# Nanobody variants against a Pannonibacter signal recognition particle protein

Target, signal recognition particle from Pannonibacter (possibly a single domain): MRLFRVCLIVAGAMTAGAGAHAQGALDSMRKAQQLADVLGSEAACGLTYDQEAISAYIDKAIPADDMSFTSNLNMFVSATEFQLQGMSTSAKTAHCTQVRRVAKSFGFLKG

Starting nanobody, numbered sequentially along the chain: QVQLVESGGGLVQAGGSLRLSCAASGRTSSIYLMAWFRQAPGKEREFVAAVSRSGDTLYADSVKGRFTISRDNAKNTVFLQMNSLKPEDTAVYYCAAAYNRRNPLFTEGYDYWGQGTQVTVSS

Predicted starting complex, target first:
């Protein structure tokens, strides 16, 4: 089974000053969704992530003044965890195999 | 085909409670996900709560601790108990259902929608 994808509702992101503000909010939501796909799978896949590595990733990737990121991330992690509940054994194995590879590339797994 | 019919909306004072119901009829045996969304005037439809066939639940942060979603699979009915209501909860509440495991937060994941029921919370 393939990793399920979190589908964003993309309102047309456009230019100009208002467009720049809206684009910043969309970038924050996209980053939160990408990270949440990995973080929300930790428990379901029997993984244990390095919490300092996660913090370091956020510090590097997310602007310090992005006040919505944590709220978006928490919600998307919860949604990912919700989606993984009730997954068949084979589907979970396939999903977790890919999640382990992605988490390693993000540096969340030691070794 | 699935039809969803909401009920239980109305006018209530701030601090009050309402219980919404959504009855599903038709080919309901394969419904995996049921949810509530709401739409206030001039705003986009937003996620409120979801419940899976197995009873797992998810809530929007704005309603956690105040709202409770539940589901009676035998009656194909989902409920939303809304306590400690605030004027900000004023909206049309929509029931939604999906056959498949989907991201519950986004409207595109739902196959069927009800017509909505108005909830108005006066200050």
């Amino acid at each position: 089974m393939r990793l399920f994808r979190v589908c964003l509702i993309v309102a047309g992101a456009m230019t100009a000053g208002a467009g720049a503000h809206a684009q910043g909010a969309l970038d924050s939501m996209r980053k939160a969704q990408q990270l949440a796909d990995v973080l929300g799978s930790e428990a379901a896949c029997g993984l244990t992530y390095d919490q300092e590595a996660i913090s370091a990733y956020i510090d590097k990737a997310i602007p310090a003044d992005d006040m919505s990121f944590t709220s978006n991330l928490n919600m998307f992690v919860s949604a990912t965890e919700f989606q993984l509940q009730g997954m068949s054994t084979s589907a979970k194995t396939a999903h977790c195999t890919q999640v382990r590879r992605v988490a390693k590339s993000f540096g969340f797994l030691k070794g | 085909q699935v039809q969803l019919v909401e009920s239980g909306g109305g006018l209530v004072q701030a601090g009050g409670s309402l219980r919404l119901s959504c009855a599903a009829s038709g080919r309901t045996s394969s419904i995996y996900l049921m949810a509530w969304f709401r739409q206030a005037p001039g705003k986009e439809r937003e996620f409120v709560a979801a419940v899976s066939r197995s009873g797992d639940t998810l809530y929007a942060d704005s309603v956690k601790g105040r709202f409770t979603i539940s589901r009676d699979n035998a009656k194909n009915t989902v409920f939303l108990q809304m306590n400690s209501l605030k004027p900000e909860d004023t909206a049309v509440y929509y029931c939604a259902a999906a056959y498949n495991r989907r991201n519950p937060l986004f409207t595109e994941g739902y196959d069927y929608w009800g017509q909505g029921t108005q909830v108005t919370v006066s200050s």

Every structure here is predicted, and every binding outcome is computed from those structures rather than measured.

## CDR loops along the target helix

For the variant with A to L at position 50, P to L at 104 and T to A at 107, the predicted interface is far worse than that of the starting template. Originally, binder A50 grazes target F82, P104 lies against target A79, F82 and Q83, and T107 makes no lasting contact. The variant cannot be placed reliably. Larger side chains may crowd the helix, but no single replacement can be blamed.

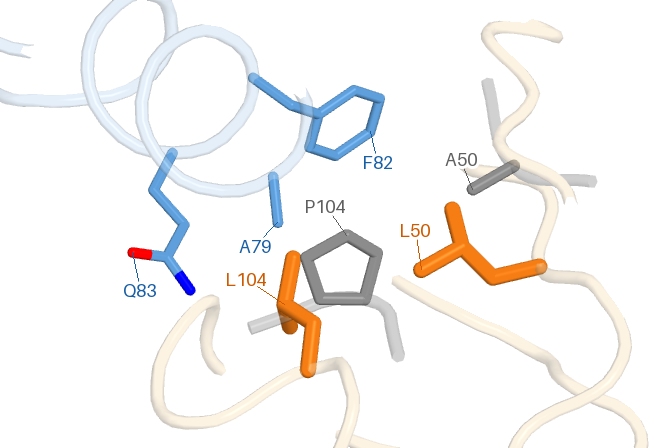
P to L at 104 and A to L at 50 near target A79, F82 and Q83, with old side chains gray, new ones orange and target residues blue. Here and below, any dashes link polar atoms that lie close in one sampled model; the text counts only contacts that most of the models share.

Y to D at position 32, in CDR1, is predicted to enhance affinity. The tyrosine only brushes target Q85, and the aspartate has no persistent partner. Binder R101 shifts its hydrogen bonding from the backbone of target Q83 and G86 to that of F82, and now leans on F82, while binder L58 loses target M75. The benefit may therefore be indirect. This variant becomes the template.

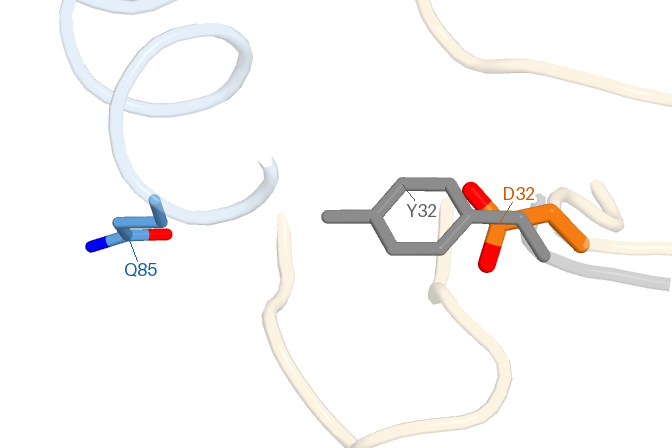
Y to D at 32, with target Q85.

The combination of L to I at position 33, L to W at 58 and R to G at 102 is computed to be strongly unfavorable. In the template, L33 touches target F82, L58 covers target S78, A79 and F82, and the R102 backbone hydrogen-bonds to target Q83. No trustworthy complex emerges. Tryptophan could be too bulky, or glycine could loosen CDR3.

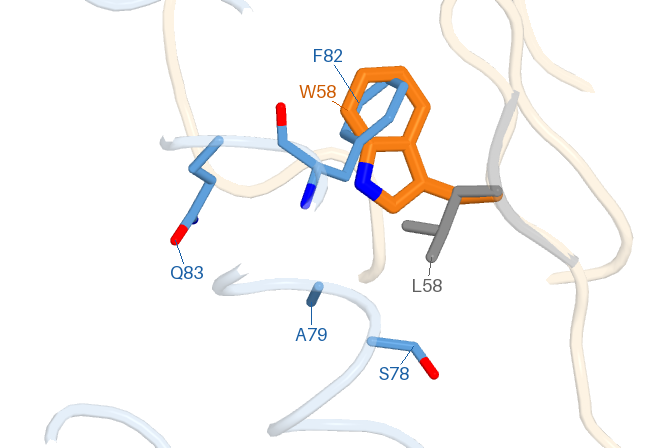
L to W at 58, overlaid on the template's pose, with target S78, A79, F82 and Q83.

Adding L to T at position 33, D to I at 56 and R to Y at 101 should make binding weaker. T33 keeps target F82, and I56 keeps target F82 and Q85. Y101 hydrogen-bonds to the target backbone at G86 instead of F82, giving up contact with F82 and Q83 while reaching M87. Binder A50 and S52 gain target F82, and P104 gains target A79, so added contacts alone do not ensure a better prediction.

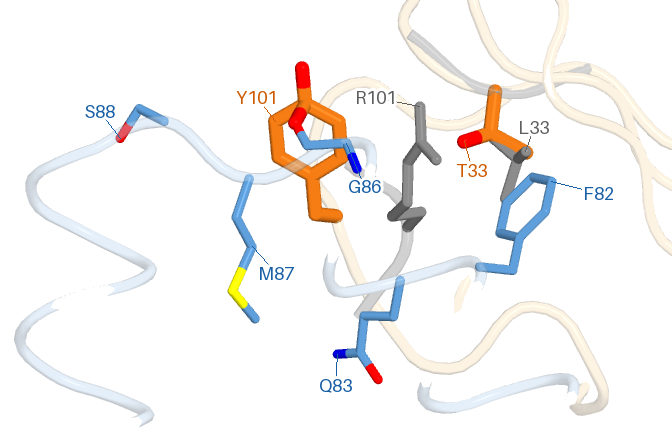
R to Y at 101 and L to T at 33, with the old binder overlaid on the new pose beside target F82, Q83, G86, M87 and S88.

With L to I at position 33, Y to I at 59 and N to R at 103, the predicted verdict is favorable. Position 33 still meets target F82, while 59 and 103 still only skim target M75 and Q83, respectively. The new contact is between binder A50 and F82. Isoleucine branches close to the backbone and may seat the aromatic ring differently, though its effect is not isolated. The template takes on all three replacements.

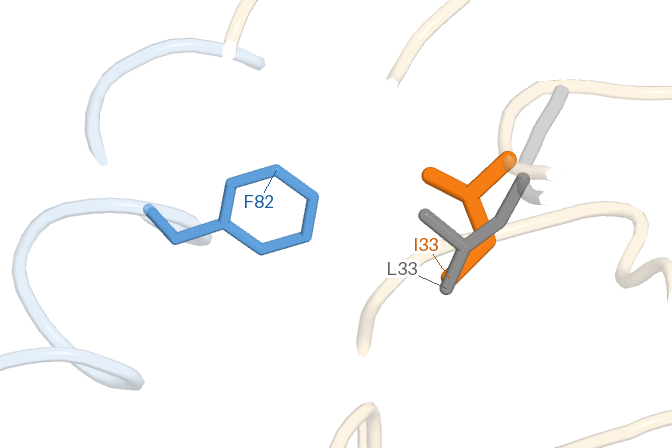
L to I at 33, with target F82.

## Position 105 and CDR1

With L to T at position 105, in CDR3, modelled binding deteriorates sharply. Leucine spans a nonpolar patch formed by target M75, F76 and A79. Threonine retains only M75, and binder A50 loses target F82. The shorter, more polar side chain probably cannot cover the patch.

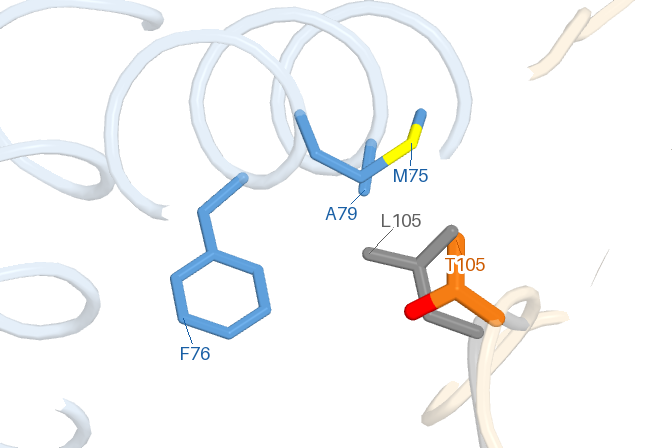
L to T at 105, with target M75, F76 and A79.

For the variant with S to G at position 30, I to L at 33 and I to Y at 59, the predicted interface is worse. Position 30 has no regular target partner in either form, and the restored L33 and Y59 touch the same residues as the isoleucines do. Binder A50 slips off target F82, which is consistent with isoleucine at 33 helping, although the other replacements could contribute.

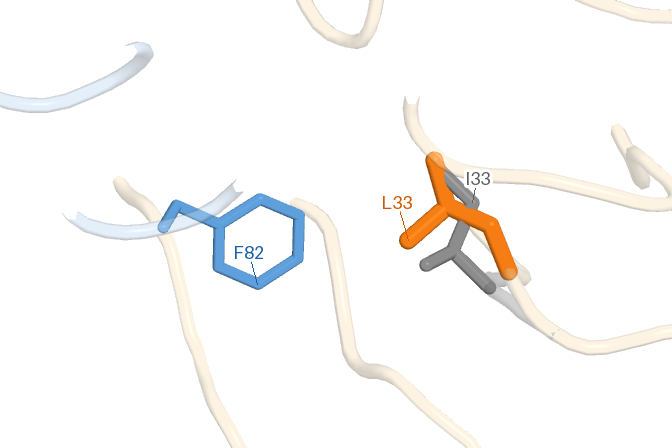
I to L at 33, with target F82.

L to Q at position 105 is predicted to reduce affinity. Glutamine reaches target M75 and F76 but misses A79, and the hydrogen bond from the binder's R102 backbone to target Q83 disappears. Its length may explain why it suffers less than threonine, but a polar amide seems a poor match for this greasy surface.

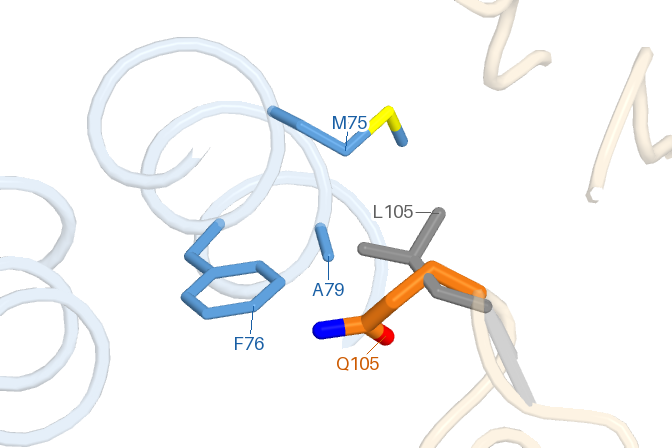
L to Q at 105, with target M75, F76 and A79.

## The CDR2 flank

D to Y at position 56 is computed to be unfavorable. Both side chains rest against target F82 and Q85, so the contacts do not explain the decline. Offering F82 an aromatic neighbour here brings no predicted benefit.

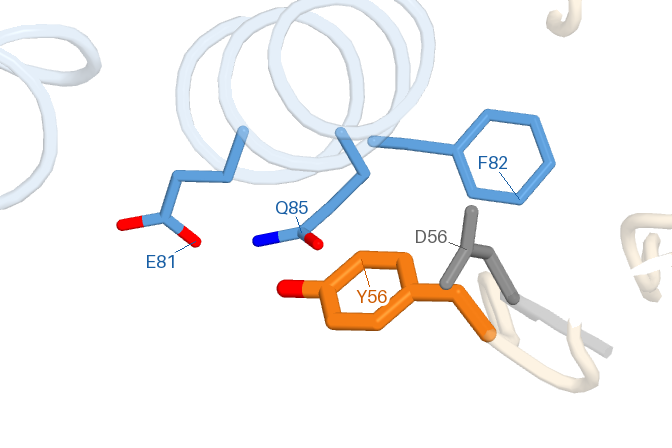
D to Y at 56, with target E81, F82 and Q85.

Introducing S to F at position 29, I to L at 33 and L to F at 58 should make binding much weaker. Position 29 finds no stable partner, L33 stays on target F82, and F58 covers target S78, A79 and F82 as leucine does. Binder A50 again loses F82. The rigid ring at 58 may fit the helix less well, but the replacements cannot be separated.

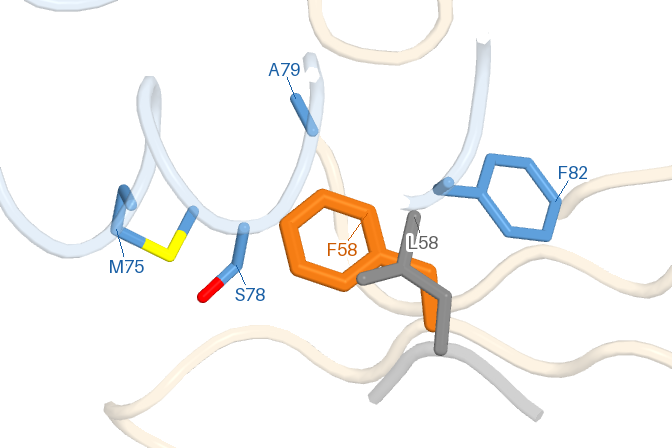
L to F at 58, with target M75, S78, A79 and F82.

For I to T at position 59, the predicted verdict is neutral. Either residue makes only glancing contact with target M75, so a nonpolar side chain appears unnecessary here. The template keeps isoleucine.

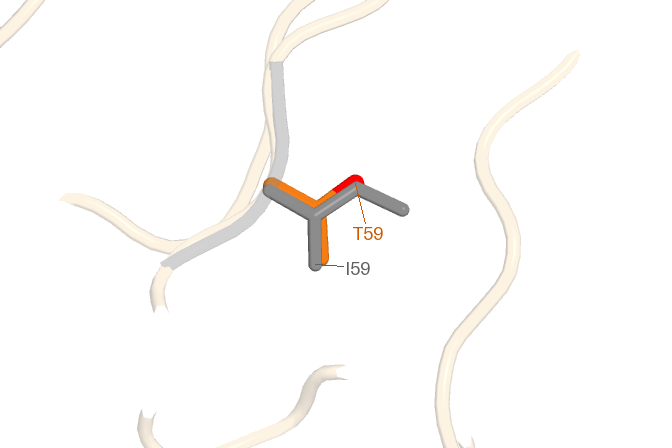
I to T at 59, with no target residue near enough to draw.

## CDR3 and its CDR2 neighbours

With D to S at position 56, R to V at 101 and L to F at 105, modelled binding falls steeply. In the template, D56 meets target F82 and Q85, R101 lies along target F82, Q83 and G86, and L105 covers the nonpolar patch. The variant has no dependable placement. Valine cannot supply arginine's side-chain hydrogen bond, and phenylalanine may fit the patch badly despite being hydrophobic.

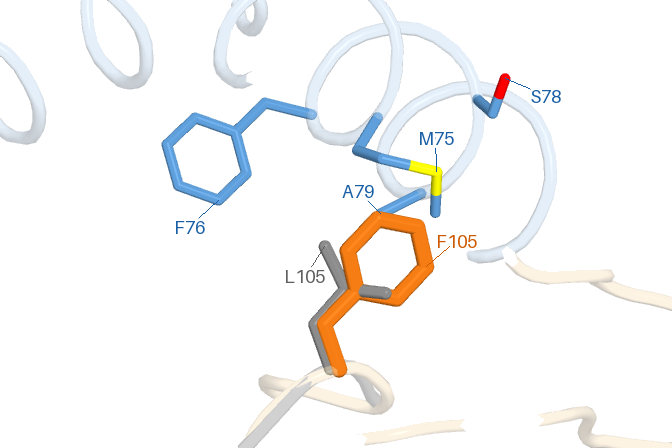
L to F at 105, overlaid on the template's pose, with target M75, F76, S78 and A79.

For the variant with D to E at position 56, R to L at 101 and L to P at 105, the predicted interface is far worse. The same template contacts are at stake, and again the pose is too uncertain to read. Glutamate preserves the charge at 56, but leucine has no hydrogen-bonding side chain and proline could reshape CDR3. Any of them may contribute.

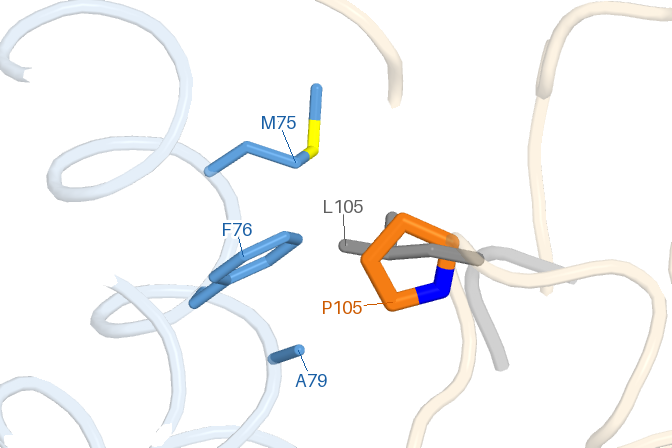
L to P at 105, with target M75, F76 and A79.

F to N at position 106 is predicted to reduce affinity greatly. Phenylalanine sits against target F76, whereas asparagine holds no consistent contact and the nanobody adopts another pose. This suggests that the aromatic pairing helps set the binder's orientation.

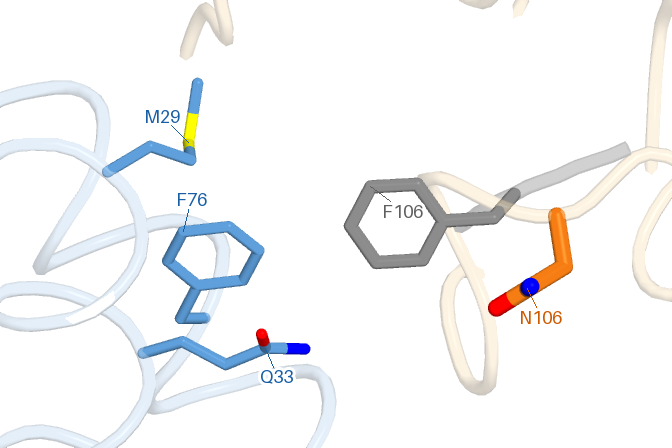
F to N at 106, with target M29, Q33 and F76.

R to S at position 103 has essentially no computed effect. Both residues merely brush target Q83, and a new hydrogen bond from the binder's R101 backbone to Q83 brings no clear advantage. Arginine's length and charge seem dispensable here, but the template stays as it is.

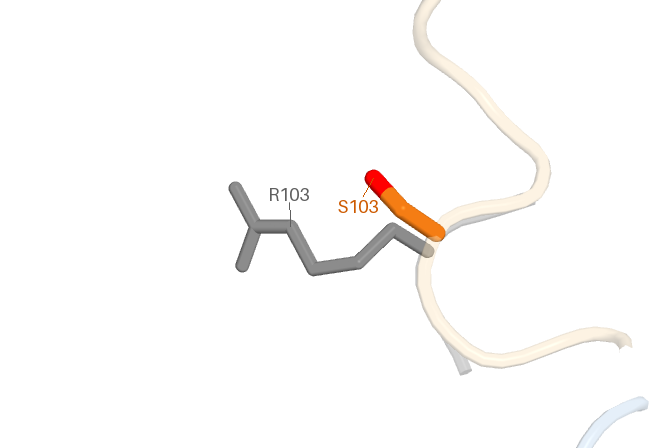
R to S at 103, with no target residue near enough to draw.

Adding D to T at position 56, L to Y at 58 and P to V at 104 should make binding much weaker. In the template, all three positions touch target F82, with D56 also reaching Q85, L58 reaching S78 and A79, and P104 reaching Q83. No credible arrangement is found for the variant. Extra bulk at 58 or the loss of proline's constraint on the loop could be responsible.

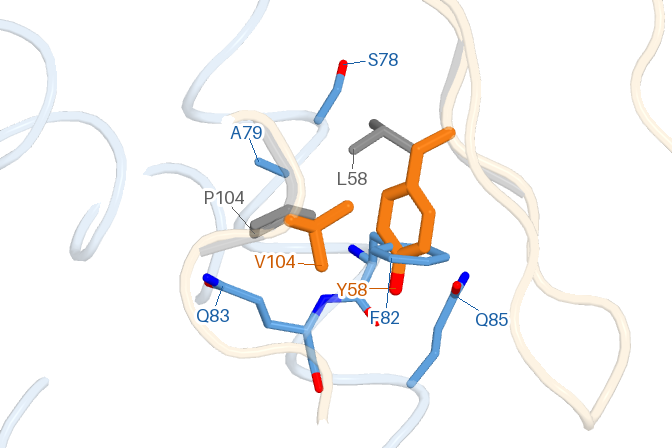
L to Y at 58 and P to V at 104, overlaid on the template's pose, with target S78, A79, F82, Q83 and Q85.

## The interface as a whole

The best design carries Y to D at position 32, L to I at 33, Y to I at 59 and N to R at 103. It is predicted to bind far better than the starting nanobody, with moderate confidence in the modelled interface.

Final sequence: QVQLVESGGGLVQAGGSLRLSCAASGRTSSIDIMAWFRQAPGKEREFVAAVSRSGDTLIADSVKGRFTISRDNAKNTVFLQMNSLKPEDTAVYYCAAAYNRRRPLFTEGYDYWGQGTQVTVSS

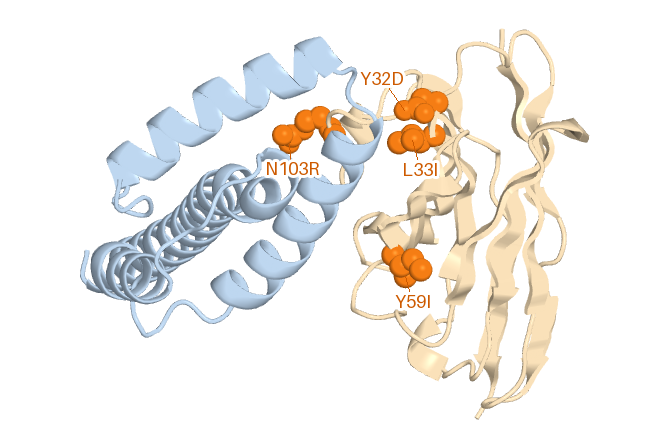
The whole final complex, with the target pale blue, the binder pale orange and side chains that differ from the start as orange spheres.

The predictions favor a binder that surrounds target F82 with modestly sized side chains: I33, A50, D56, L58 and P104. Isoleucine is the likely preference at 33, though it is never tested alone. Along the same helix, the favored design hydrogen-bonds to the target's F82 backbone through R101 and to its Q83 through the R102 backbone. Aspartate is preferred to tyrosine at 32, apparently indirectly, while 59 and 103 tolerate small polar residues.

The clearest predicted needs lie at the target's nonpolar patch: leucine at binder position 105 to span M75, F76 and A79, and phenylalanine at 106 against F76. The models argue against polar residues at either position and against tyrosine at 56. Aromatics at 58 and replacements of R101 or P104 also look best avoided, although that evidence comes only from variants carrying several changes.